Designing a minibinder against a Paenibacillus iron-sulfur cluster biosynthesis family protein

The surface to be covered on this iron-sulfur cluster biosynthesis family protein from Paenibacillus consists of a short helical stretch, part of a strand and several loops. The binder is a 71-residue chain with three helices.

Target sequence: MHIQITDLAAQRLTESLNDQPGYFKVFYDMEGCGCNGIVVLLIVDEPAALDEQIETNLVPFYVDPKHQLNLESSMKLDSQANYSAYTLSSDSGVISSNLRLRDARAAAVGTASASDACML

Starting binder: QNIIVKIIRILMKIILRLIRIKMKKAKDPEKGRKLTKRAERIYNYFVENEDEADEKDALLYYHMLMNILRQ

The two are predicted to dock like this:
Amino acid sequence: MHIQITDLAAQRLTESLNDQPGYFKVFYDMEGCGCNGIVVLLIVDEPAALDEQIETNLVPFYVDPKHQLNLESSMKLDSQANYSAYTLSSDSGVISSNLRLRDARAAAVGTASASDACML
Amino acid sequence: QNIIVKIIRILMKIILRLIRIKMKKAKDPEKGRKLTKRAERIYNYFVENEDEADEKDALLYYHMLMNILRQ
């Protein structure tokens, strides 16, 4: 399983770490803020023990084995021109045309815990 | 065994059948076959692991199939 990351996407991903340690994880979010069963890209403090590694041309990505069923063996991650989201695609078509990056590291989540506003 | 999980399995079987019908009419037959294979892989994985699946797992696979059907 491999994701080919474009140069622009690689730059944006690296910038999103804000010089802090973190790992990228492909996540199928079924709950909350209008993410009713859509793919998101998380930044996490550590991969989960059961996460599978996805090879890329930048850094390894991670995925829950249950979520990887929705992925293909060869994929491309591209940055949208408007800089607001990414596109994850494969030979069989687009997996997500509006792939959002969400920082789920403990420092960011602690700050955002009041943001259960998605339920508001 | 969770009754909700069993109900979701039945719904997933119906959705898989709908996917097969739709992808036979796909403009690009190769993409249709690949999407059908992905849908079958998801359904078979859920069935093979049904005893370990909870409601969240079943909903996860249900949503994956629905997203394929909408393509």

On the target, the strand carries Tyr28, and the helical stretch presents Lys66, His67, Leu69 and Asn70. The loops add hydrophobic Met30, small Gly37 and Ser92, and acidic Glu72 and Asp91. All structures and effects on binding described here are computed, and none is measured.

Each variant is made from the best design so far, called the incumbent, and compared with it. Mutations always refer to the binder. The first incumbent is the starting design, which cannot be placed reliably on the target, so its contacts are unknown.

1. R38N+L60F+Y61Q removes a charge from helix 2, while helix 3 gains one aromatic ring and loses another. Predicted binding is weaker, and the starting design stays. The variant has no dependable placement from which to read a cause.

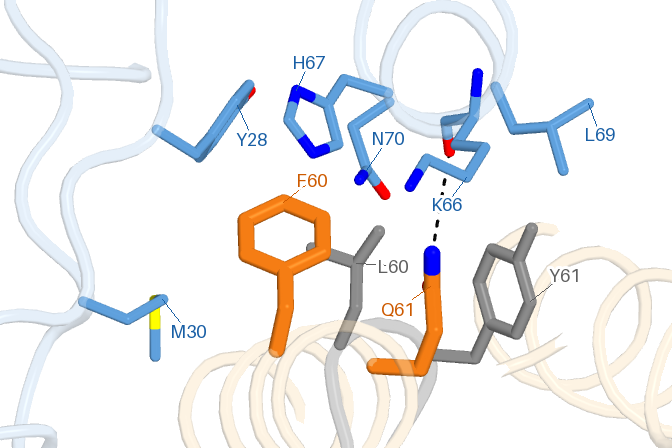
L60F and Y61Q near target Tyr28, Met30 and Leu69, with old side chains gray, new ones orange and target residues blue. The close-ups each come from a single predicted structure, whose polar contacts are dashed; a bond that most other predictions lack is treated as absent in the text.

2. K56F+M64T+Q71V puts an aromatic ring and a short polar side chain into helix 3 and makes the last residue hydrophobic. The set is predicted to diminish binding and is dropped. How it meets the target is unresolved.

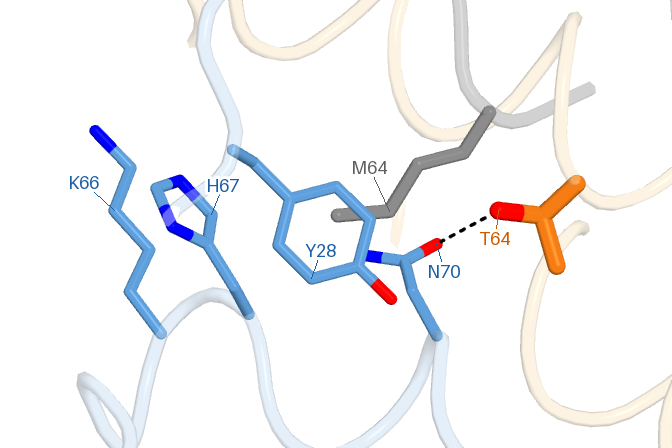
M64T with target Tyr28, Lys66, His67 and Asn70.

3. L60M+Y61N+M64L exchanges leucine and methionine in helix 3 and shrinks Tyr61 to a small amide. Together these are predicted to be harmful. With the docking uncertain, no single mutation can be blamed.

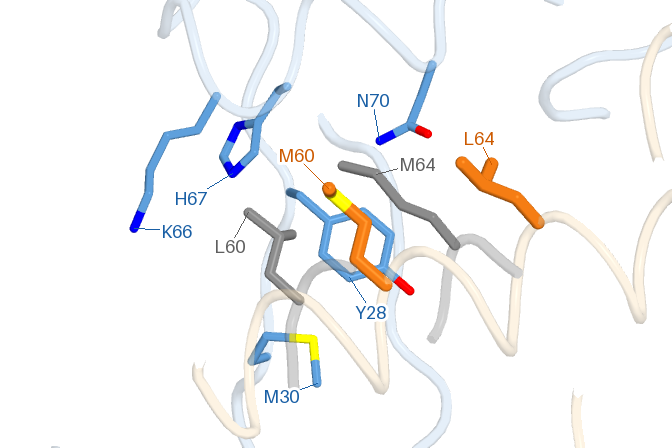
L60M and M64L beside target Tyr28, Met30 and His67.

4. R38M+I42L+L60Y makes Arg38 nonpolar and reshapes Ile42, both in helix 2, and adds a phenol ring to helix 3. The combination is predicted to weaken binding, and it offers no trustworthy contacts to explain why.

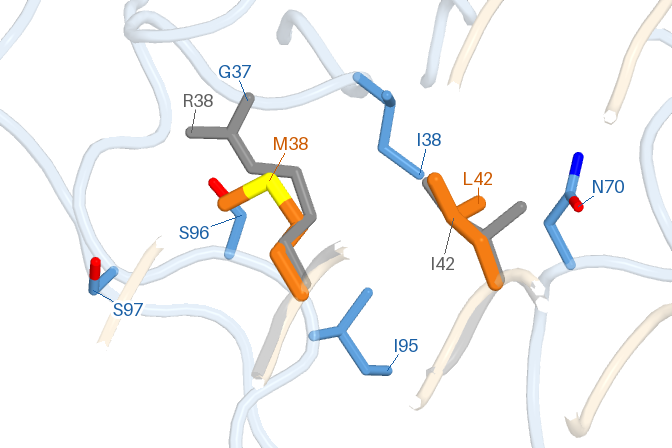
R38M and I42L near target Gly37, Asn70 and Ile95, with the old binder overlaid on the new pose.

5. Y45E+D57E+N67D adds an acid to each of helices 2 and 3 and lengthens an existing one. The changes are predicted to destabilize the complex. Extra negative charge may suit the target's acidic loops poorly, though no reliable structure supports that guess.

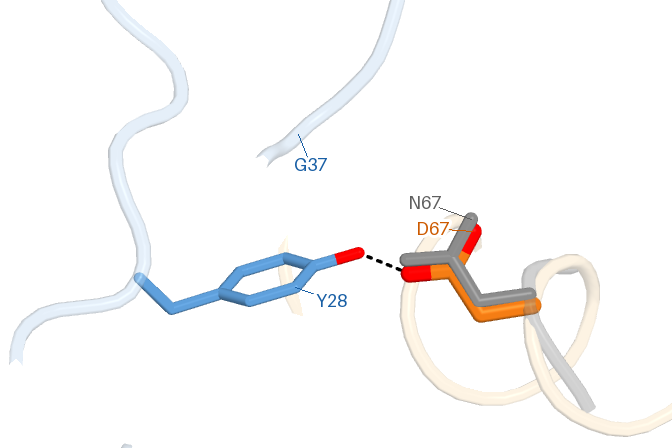
N67D with target Tyr28 and Gly37.

6. K37E+L59M+Y62F reverses a charge in helix 2 and makes two conservative substitutions in helix 3. Predicted binding is about the same and the placement remains unsettled, so the mutations are not kept.

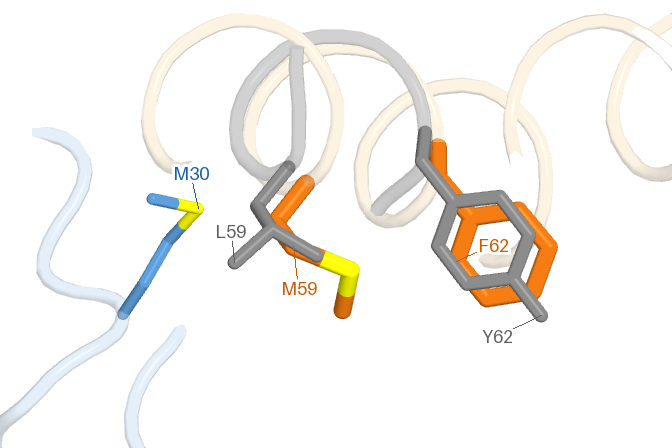
L59M and Y62F with target Met30.

7. K34R trades an amine for a guanidinium group in helix 2, preserving the positive charge. The swap is predicted to be harmless, but it neither defines a binding mode nor displaces the incumbent.

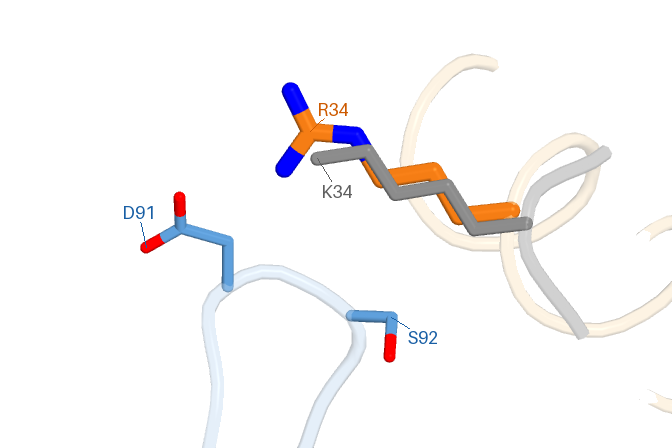
K34R beside target Asp91 and Ser92.

8. R41L+H63L+M64H replaces Arg41 in helix 2 and His63 in helix 3 with leucines, and Met64 with histidine. Binding is predicted to be weaker. The modelled complex is too uncertain to separate their effects.

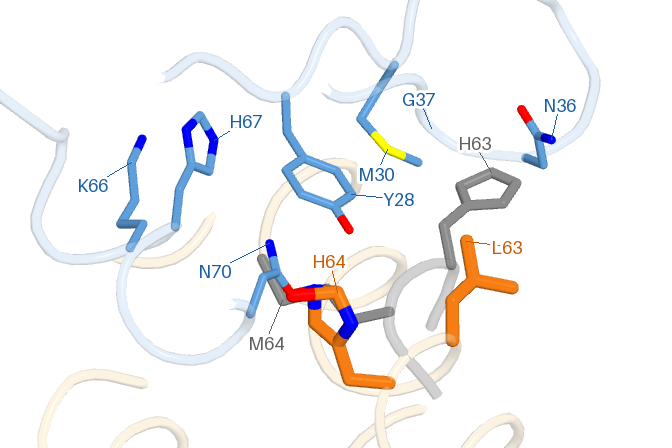
M64H and H63L near target Tyr28, Gly37 and His67.

9. R38F puts an aromatic ring in place of Arg38 in helix 2. It is predicted to diminish binding. No contacts can be trusted, but this lone change suggests that arginine's charge or hydrogen bonding is useful, in keeping with variants 1 and 4.

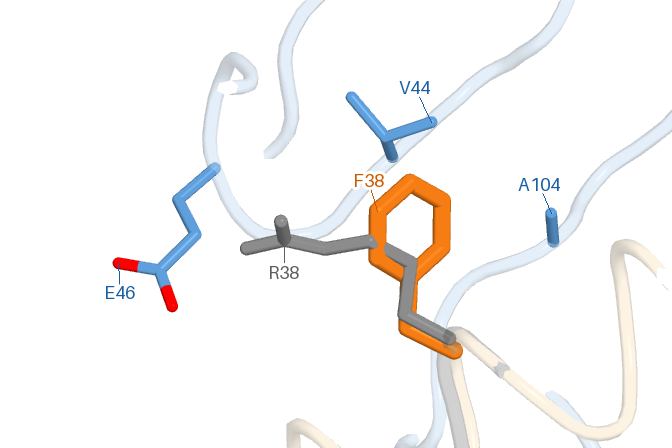
R38F near target Val44, Glu46 and Ala104, with the old binder overlaid on the new pose.

10. L60S+M64Y+Q71N makes Leu60 small and polar, makes Met64 aromatic and shortens the terminal side chain. The trio is predicted to be harmful. The binder still lacks a clear position, leaving the cause open.

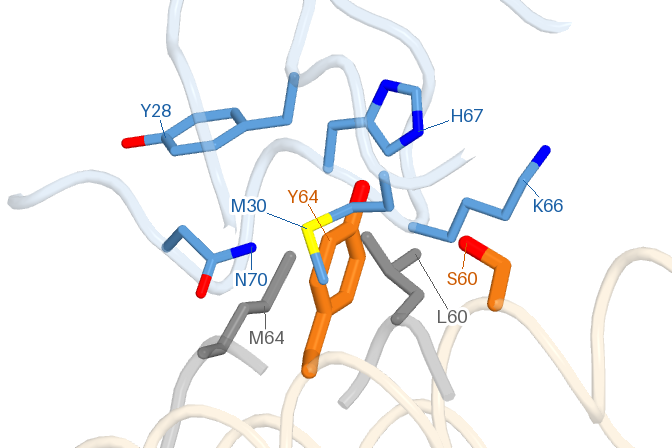
M64Y and L60S near target Tyr28, Met30 and Asn70.

11. L35N+R38Y+H63V introduces an amide and a phenol in helix 2 and a branched hydrophobic residue in helix 3. This is predicted to weaken binding, for reasons the uncertain structure cannot show. The starting design remains the incumbent.

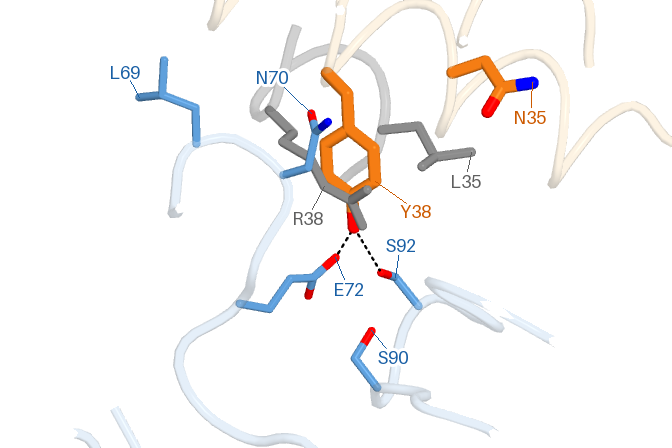
R38Y and L35N near target Asn70, Glu72 and Ser92.

12. H63S replaces the imidazole of His63 in helix 3 with a small hydroxyl side chain. It is predicted to strengthen binding and becomes the incumbent. The binder now has a well-defined position. Ser63 hydrogen bonds to target Tyr28 through side chain and backbone, bonds to the backbone of target Gly37, and nestles against Tyr28 and Met30. A small polar residue probably fits where histidine is too bulky, and the leucine and valine tried earlier cannot make these side-chain bonds.

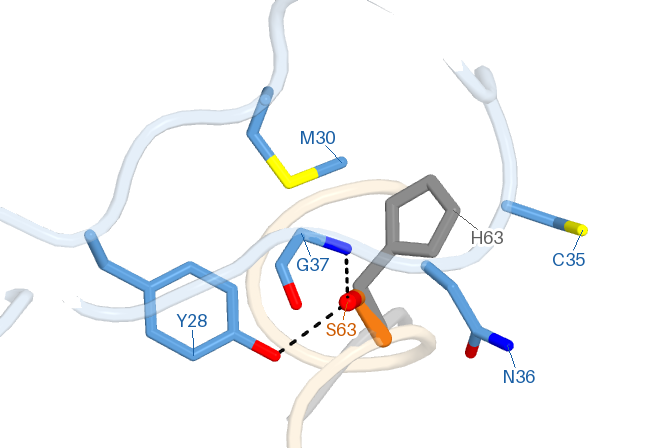
H63S with target Tyr28, Met30, Asn36 and Gly37.

13. Y62F removes the hydroxyl from Tyr62, a helix 3 residue with no lasting target contact. Predicted binding is essentially unchanged, and the incumbent stays. Phe62 does not engage the target either, which likely explains the indifference.

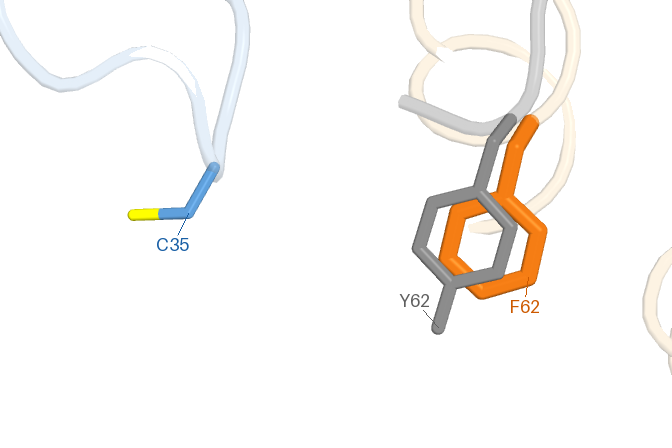
Y62F with target Cys35.

14. E30K reverses the charge of Glu30 in helix 2, which has no regular partner on the target. The mutation is predicted to be harmless but brings no gain and is set aside. Lys30 also finds no steady partner in this design.

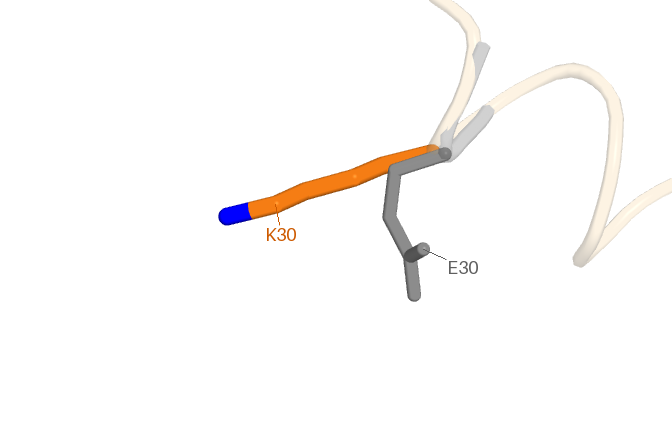
E30K, with no target residue near enough to draw.

15. L60M+S63H+M64Q alters three helix 3 residues around target Tyr28. Leu60 also touches target Met30 and His67, Ser63 bonds to Tyr28 and Gly37, and Met64 lies against target His67 and Asn70. Predicted binding is far weaker, and the defined placement disappears. Undoing H63S is a likely cause, given variant 12, though the other mutations may contribute.

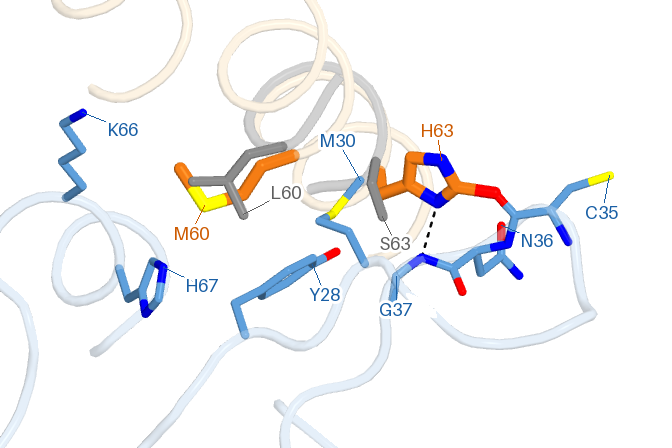
S63H and L60M near target Tyr28, Met30, Gly37 and His67.

16. K34L+K56Y+Y62F replaces Lys34, which forms a salt bridge with target Asp91 and touches Ser92, along with Lys56 and Tyr62, which make no consistent contact. The set is predicted to boost binding and is carried forward whole. Leu34 rests against Asp91 and Ser92, Tyr56 reaches target Met30, and Phe62 stays unengaged. The new packing plausibly outweighs the lost salt bridge. Y62F was neutral alone, which points to the other two mutations without distinguishing between them.

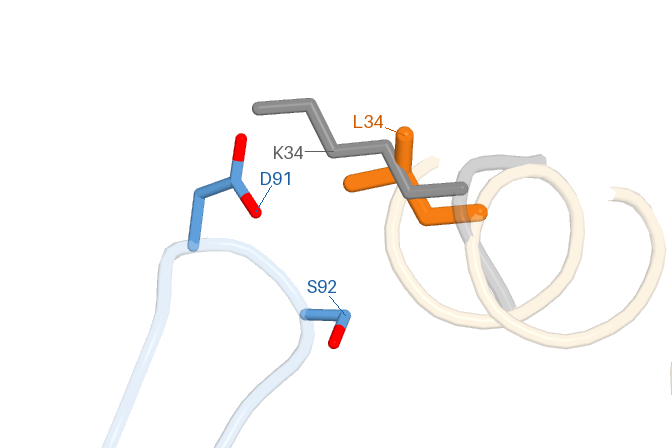
K34L beside target Asp91 and Ser92.

17. M64Y puts a rigid ring where flexible Met64 fits among target Tyr28, His67 and Asn70. It is predicted to destabilize the complex, so methionine stays. Tyr64 touches target Tyr28, Leu69 and Asn70 and hydrogen bonds to the Lys66 backbone, but helix 2 pays a price. Binder Arg38 loses its hydrogen bond to target Ser92, binder Arg41 its bond to the Leu69 backbone, and binder Ile42 its contact with Leu69. The larger ring may shift the binder enough that a local gain costs more elsewhere.

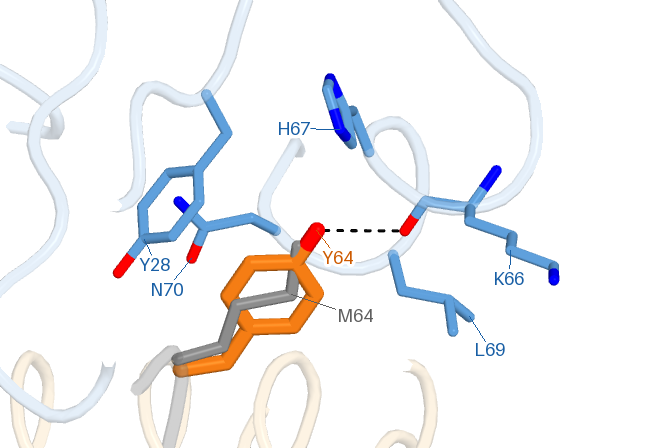
M64Y among target Tyr28, Lys66, His67, Leu69 and Asn70.

18. I3L+E30K+K31S changes Ile3 in helix 1 and Glu30, neither in steady contact, and Lys31 in helix 2, which leans on target Ser92. The combination is predicted to be helpful and becomes the incumbent. Leu3 stays out of the interface, Ser31 keeps the Ser92 contact and adds a hydrogen bond to its backbone, and Lys30 forms a salt bridge with target Asp91. Lys30 made no such bridge in variant 14, perhaps because binder Lys34 then occupied Asp91. A mutation's contacts can depend on its neighbours, although this gain cannot be assigned to Lys30 alone.

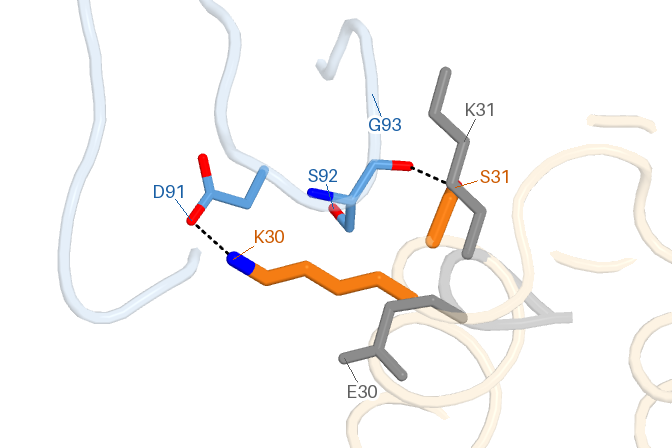
K31S and E30K with target Asp91, Ser92 and Gly93.

19. Y61F removes the hydroxyl from Tyr61 in helix 3, which lies against target Leu69. Predicted binding is far stronger, and the mutation is kept. Phe61 retains Leu69 and also meets target Lys66, as binder Tyr45 now does. A fully nonpolar ring probably settles better against the leucine and the lysine's hydrocarbon stem, with no hydroxyl to strip of water. This reading also fits the losing variants with polar Gln61 or Asn61, though both carry other mutations.

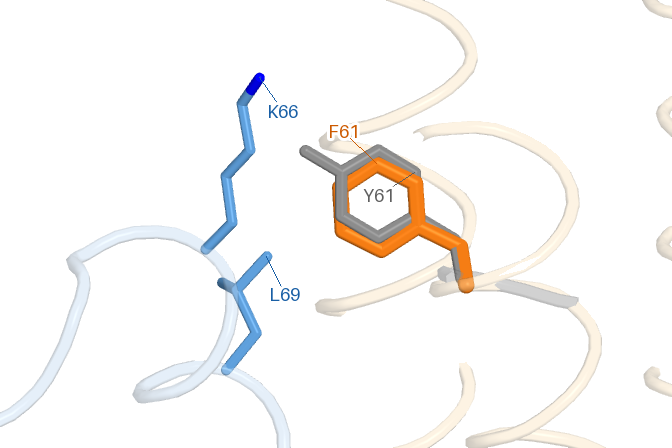
Y61F beside target Lys66 and Leu69.

The best design overall is variant 19, which carries I3L+E30K+K31S+K34L+K56Y+Y61F+Y62F+H63S. Its interface is modelled with confidence, and its predicted binding is far stronger than that of the start.

Final binder: QNLIVKIIRILMKIILRLIRIKMKKAKDPKSGRLLTKRAERIYNYFVENEDEADEYDALLFFSMLMNILRQ

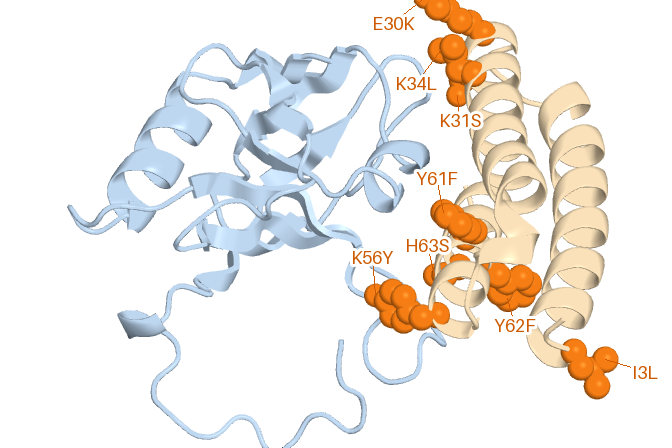
The whole final complex, with the target pale blue, the binder pale orange and side chains that differ from the start as orange spheres.

The predictions favor a binder that engages this target through helices 2 and 3. The clearest preferences, each shown by a single mutation, lie in helix 3: a small hydrogen-bonding serine at position 63 for target Tyr28 and Gly37, and a nonpolar phenylalanine at 61 for target Lys66 and Leu69. Around them, binder Tyr56, Leu60 and Met64 cover the patch formed by target Tyr28, Met30 and His67. Binder Asp57 pairs with target Lys66, and binder Asn67 bonds to target Tyr28 and Gly37.

In helix 2, the favored design keeps Arg38 and Arg41 for salt bridges with target Glu72, and Ile42 and Tyr45 to cover target Leu69. It meets the target's Asp91 and Ser92 with a positive residue at 30, a small polar one at 31 and leucine at 34, although these were adopted only in combinations. Positions 3 and 62 make no steady contact.

The predictions argue against histidine at 63 and against an aromatic ring at 38 or 64. They also caution against judging a mutation by one new hydrogen bond, since the same change can loosen the contacts of the neighbouring helix.